# Mutating a minibinder against a NUDIX domain-containing protein

The starting design was a 66-residue helical minibinder that laid its second helix across a NUDIX domain-containing protein from Streptosporangiaceae. All structures and outcomes here are model predictions, so experiments might show different effects on binding.

Target sequence: MRHPTVAATGIRQRPPGEPSAVTETFAGSAGTLKQMITSRPTGRVILVDPADRALMFRFIPPDPWPRELAWHLPGGGIEPGESAVEAACREVYEETGFIITRQDLGEPVAVNEGGWSLQGSRYYTVHTYFFARVSTAEVSGSGDDGFGHRWWTATELDATTERVFPPGLAVLLKDLLQGARHEWPVTLDW

Starting binder: MSAAESNRLIKRLLELVRARGLETFSDEQKEAYMQVLYLKDHIGPENPDAEKAREEMIAILRKLLA

The binder's Tyr33 and Met34 met the target around Phe147, while its Tyr38 and Leu39 reached a hydrophobic patch that included the target's Trp116, Leu118 and Tyr123. The loop after that helix ran along target residues 37 to 40, and the third helix added contacts with the target's Gln119 and Ser121.

## L37K

The first candidate, L37K, scored about level with the start and was not kept. The binder's Leu37 had rested against the target's Asp145, and lysine made that contact a salt bridge. Opposite charges suit each other, but the cost of shedding water may have cancelled the benefit.

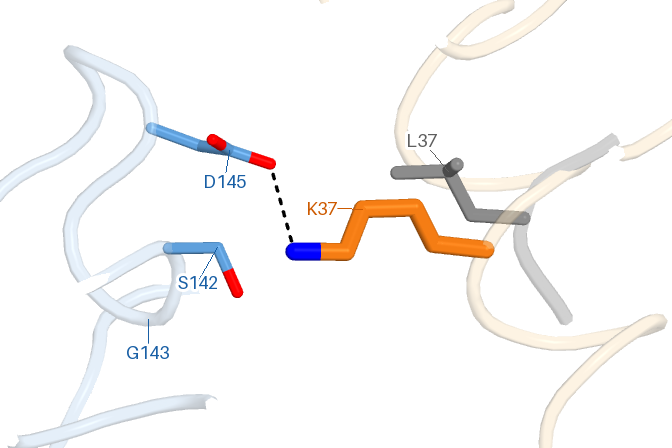
L37K near the target's Ser142, Gly143 and Asp145, with the old side chain gray, the new one orange and target residues blue. Dashes in these pictures mark polar contacts in a single prediction; only those that persist from model to model count as bonds in the text.

## K30L + I43Y

K30L + I43Y scored far below the starting design. The binder's Lys30 had only grazed the target, whereas Ile43 had nestled against the target's Ser39 and Tyr123. The candidate could not be placed reliably. Tyrosine may have been too bulky at 43, though either mutation could have been responsible.

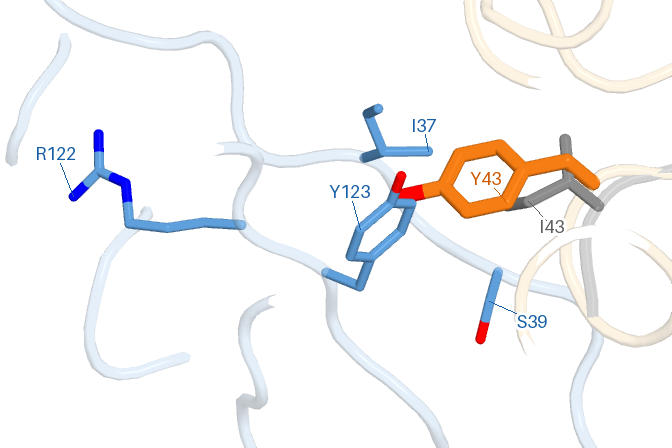
I43Y, laid onto the earlier design's pose, with the target's Ile37, Ser39, Arg122 and Tyr123.

## H42S + A53I

Together, H42S + A53I scored above the start and became the best design so far. The binder's Ser42 gave up histidine's contact with the target's Ser39 but still touched Trp116 and kept the backbone hydrogen bond to Arg40. In the third helix, Ala53 had made no lasting contact, while isoleucine reached the target's Ile37 and Tyr123. That added hydrophobic contact is a plausible source of the gain, although the mutations were not tested separately.

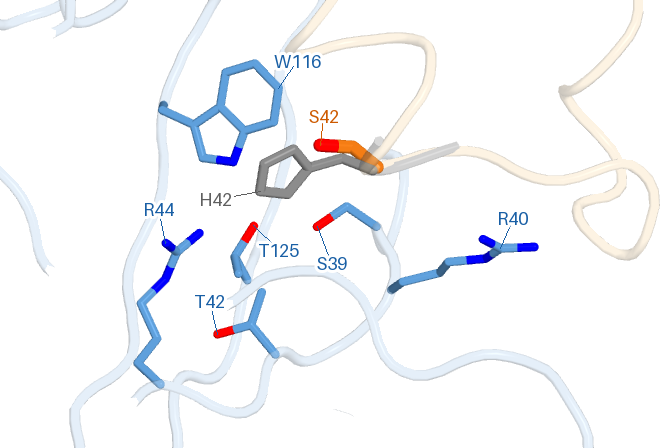
H42S among the target's Ser39, Arg40, Thr42, Arg44, Trp116 and Thr125.

## L39Y + I53L

L39Y + I53L scored below the best design so far and was dropped. The binder's Leu39 had leaned on the target's Leu118 and Tyr123, but tyrosine found no stable partner. Leucine at 53 lost the target's Ile37 and only brushed Tyr123. Both replacements were largely hydrophobic, which suggests that this patch is sensitive to shape.

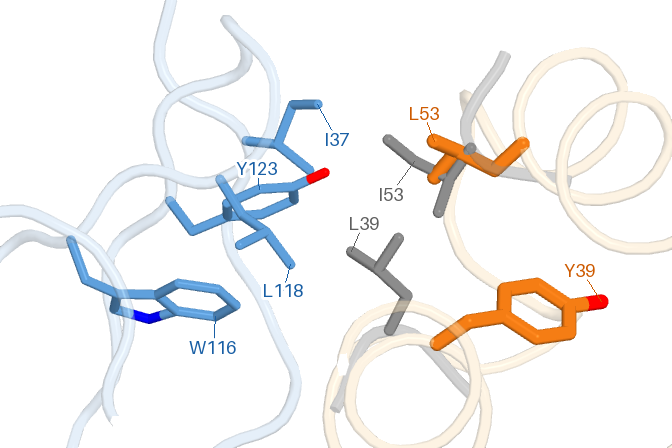
L39Y and I53L beside the target's Ile37, Trp116, Leu118 and Tyr123.

## I43R

On its own, I43R scored far below the best design so far. Where the binder's isoleucine had fitted against the target's Ser39 and Tyr123, arginine left the complex without a dependable arrangement. As with the earlier tyrosine, a larger, more polar side chain seems a poor match for this spot.

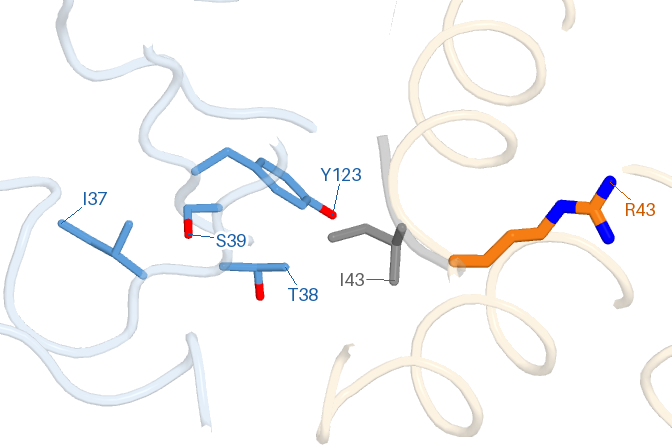
I43R with the target's Ile37, Thr38, Ser39 and Tyr123.

## Q35N

Q35N scored above the best design so far and took its place. The binder's Gln35, in the second helix, had touched the target's Leu118 and hydrogen-bonded to Gln119. Asparagine, one carbon shorter, kept the Leu118 contact and bonded to the target's Arg67 instead. The shorter amide may have been better placed, with less flexibility to lose on binding.

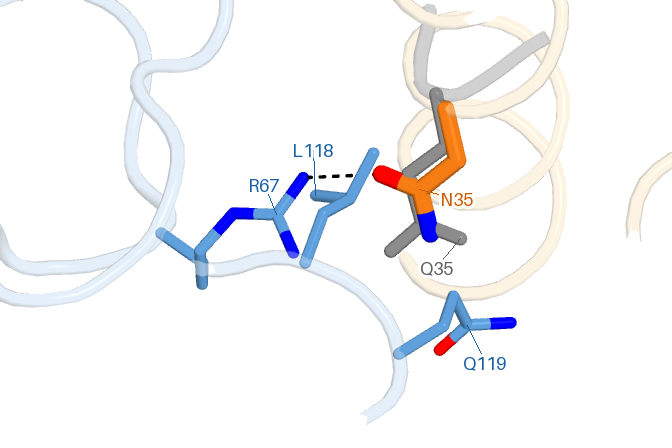
Q35N beside the target's Arg67, Leu118 and Gln119.

## Y33R + S42A

The candidate with Y33R + S42A scored far below the best design so far. The binder's Tyr33 had touched the target's Phe147 and hydrogen-bonded to the backbone of Asp145. Arginine exchanged both for a salt bridge to Asp145. Alanine at 42 kept serine's contacts and added the target's Tyr123, but the whole binder shifted. Losing the tyrosine is the likelier cause, though it was not isolated.

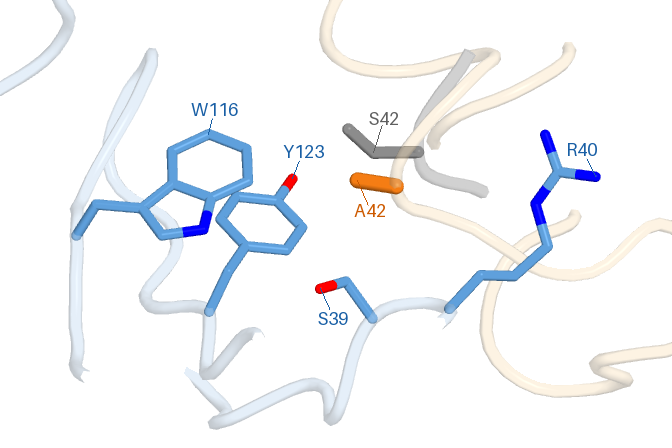
S42A with the target's Ser39, Arg40, Trp116 and Tyr123.

## L37M + S42H

L37M + S42H left the score about where it was, and neither was adopted. The binder's Met37 made fainter contact with the target's Asp145 than leucine had. Histidine at 42, like serine, bonded through its backbone to the target's Arg40 and touched Trp116. Its return at no apparent cost hints that Ile53 drove the earlier gain, though L37M clouds the comparison.

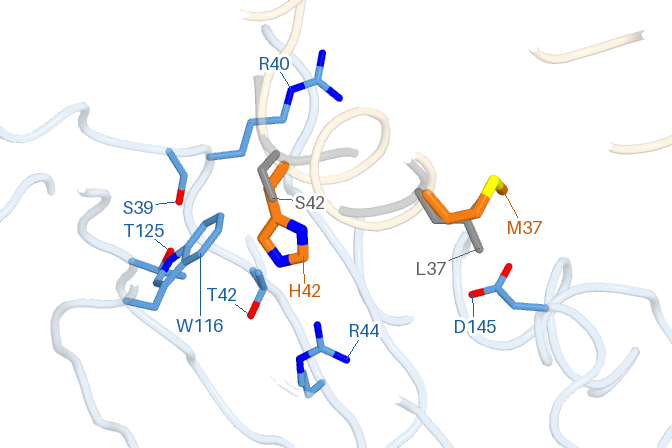
L37M and S42H with the target's Ser39, Arg40, Thr42, Arg44, Trp116, Thr125 and Asp145.

## N35T

N35T scored on a par with the best design so far, so asparagine stayed. The binder's Thr35 preserved the hydrogen bond to the target's Arg67 and leaned on Gln119 in place of Leu118. Either short polar side chain apparently served.

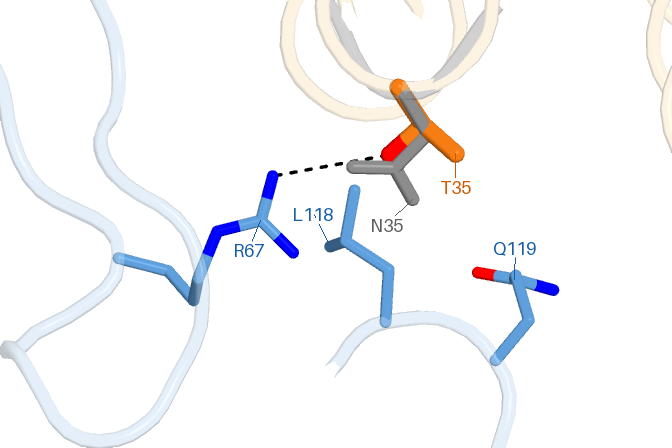
N35T next to the target's Arg67, Leu118 and Gln119.

## Y38I

With Y38I, the candidate scored far above the best design so far and was carried forward. By this stage, the binder's Tyr38 touched the target's Phe59, Pro62 and Leu118 and hydrogen-bonded to the backbone of its Ile60. Isoleucine kept only Leu118 from that set and picked up Trp116. A compact, branched side chain may have seated better on those nonpolar residues, enough to outweigh the lost hydrogen bond.

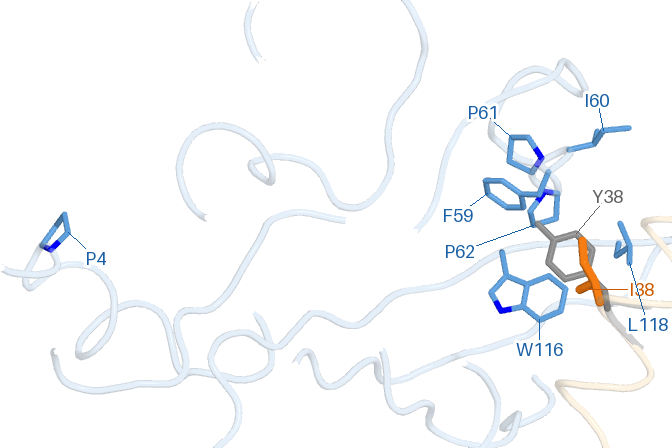
Y38I with the target's Pro4, Phe59, Ile60, Pro61, Pro62, Trp116 and Leu118.

## M34I

M34I scored far below the new best design. The binder's Met34 had spanned the target's Phe59, Ile60 and Phe147, and isoleucine no longer reached Phe59. Contacts elsewhere slipped too, including binder Ile43 against target Ser39. Methionine's long, flexible chain probably fitted between the aromatic rings in a way that a shorter, branched one could not.

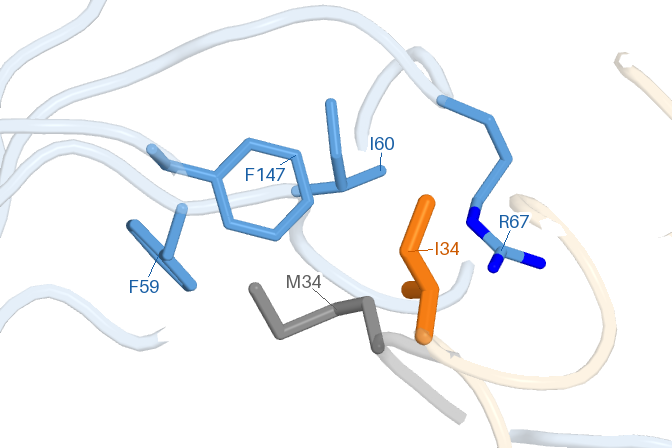
M34I among the target's Phe59, Ile60, Arg67 and Phe147.

## Y33H + S42G

The pair Y33H + S42G also scored far below the best design so far. The binder's His33 still touched the target's Phe147 but lost tyrosine's hold on Asp145. Gly42 kept the backbone bond to the target's Arg40 while losing Trp116, and the salt bridge from binder Glu46 to Arg40 disappeared. Glycine also tends to destabilize helices, so either mutation could have hurt.

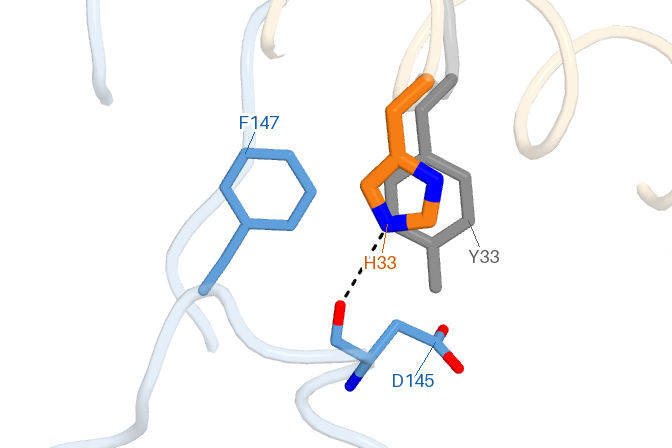
Y33H beside the target's Asp145 and Phe147.

## E31Q

E31Q made little difference to the score and was left out. The binder's Glu31 had formed a salt bridge with the target's Arg67. Glutamine hydrogen-bonded to that arginine's backbone instead and also touched the target's Ile60, so the charge itself seemed dispensable.

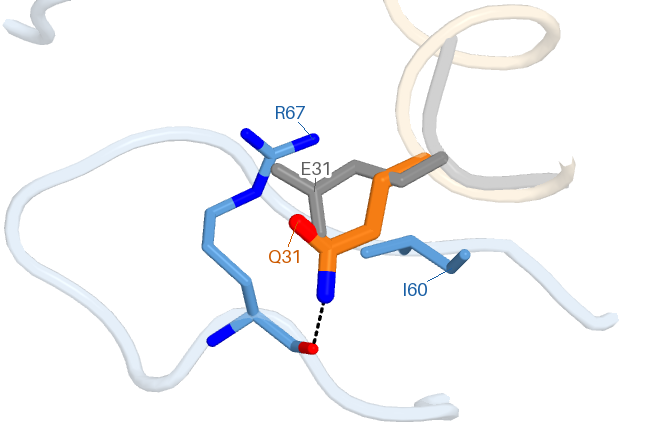
E31Q with the target's Ile60 and Arg67.

## P45F + E46D

Combining P45F + E46D gave a score far below the best design so far. In the binder's loop, Pro45 had merely skimmed the target's Arg40, while Glu46 formed a salt bridge with it and touched Pro80. Phe45 now met Pro80, but Asp46 held no partner, and binder Ile43 came away from the target's Ser39 and Tyr123. The shorter acid may have lacked reach, or removing proline may have reshaped the loop.

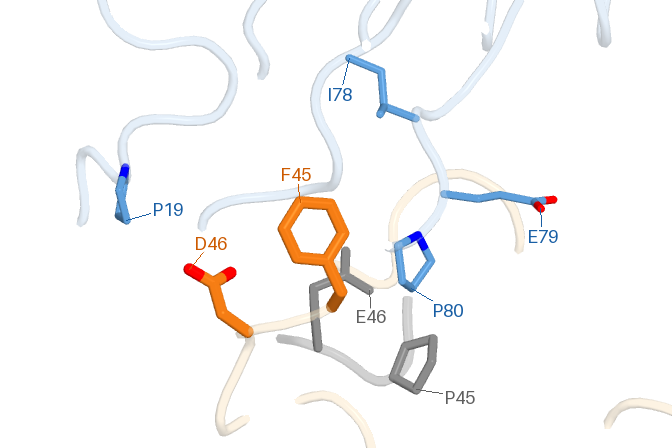
P45F and E46D, with the old binder laid onto the new pose, near the target's Pro19, Ile78, Glu79 and Pro80.

## N47R

N47R scored far below the best design so far. Both asparagine and arginine at this position in the binder's loop hydrogen-bonded to the backbone of the target's Thr38, so the contacts do not explain the drop.

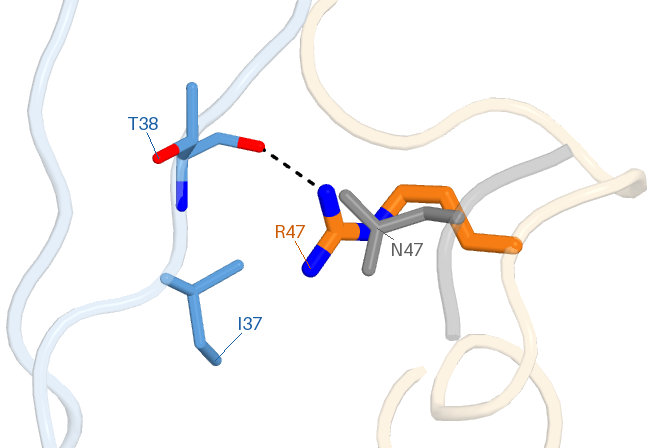
N47R next to the target's Ile37 and Thr38.

## E31Y + G44W

E31Y + G44W came in with a score far below the best design so far. The binder's Tyr31 traded the salt bridge with the target's Arg67 for contact with Ile60. Gly44 had hardly met the target, whereas tryptophan spread over its Arg40, Pro41, Ile78 and Pro80. Despite some new polar contacts, binder Glu46 lost its salt bridge and Tyr33 its hydrogen bond. The loop may depend on glycine's backbone freedom, but the two mutations cannot be separated.

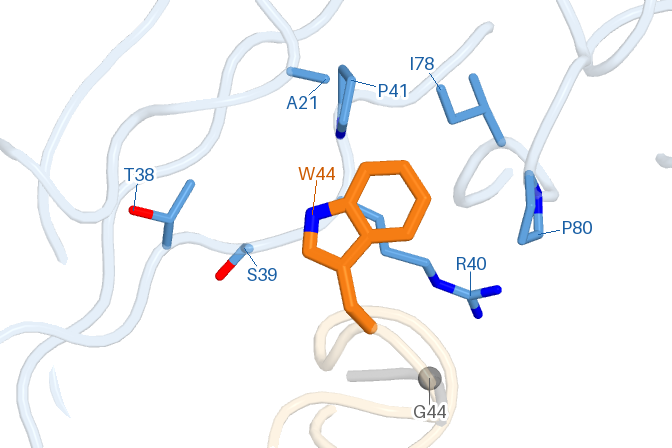
G44W with the target's Ala21, Thr38, Ser39, Arg40, Pro41, Ile78 and Pro80.

## The final design and what this target wants

The best design overall carried Q35N + Y38I + H42S + A53I. It scored far above the start, with a confidently predicted interface.

Final binder: MSAAESNRLIKRLLELVRARGLETFSDEQKEAYMNVLILKDSIGPENPDAEKIREEMIAILRKLLA

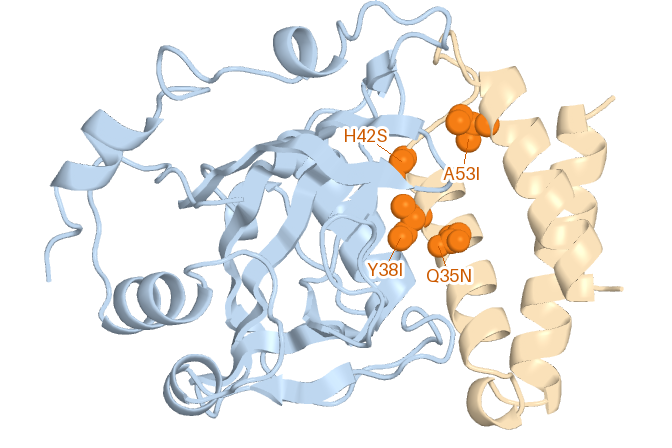
The final complex, with the target pale blue, the binder pale orange and side chains that differ from the start as orange spheres.

The predictions favor well-fitted aliphatic side chains at binder positions 38, 39, 43 and 53, facing the target's Trp116, Leu118 and Tyr123. Isoleucine at 38 had the clearest support. Nearby, they favor methionine at binder position 34 to reach the target's Phe59 and Phe147, and a short polar residue at 35 to bond with Arg67. Tyrosine at 33 looks worth keeping for the target's Asp145 and Phe147, although it was only replaced in paired mutations.

Binder positions 31 and 37 tolerated some change, and 42 appeared to accept serine or histidine. The predictions argue against putting bulky residues into the binder's loop from 43 to 47, or shortening Glu46 opposite the target's Arg40. Every candidate that altered this loop scored far lower, even when it made new contacts.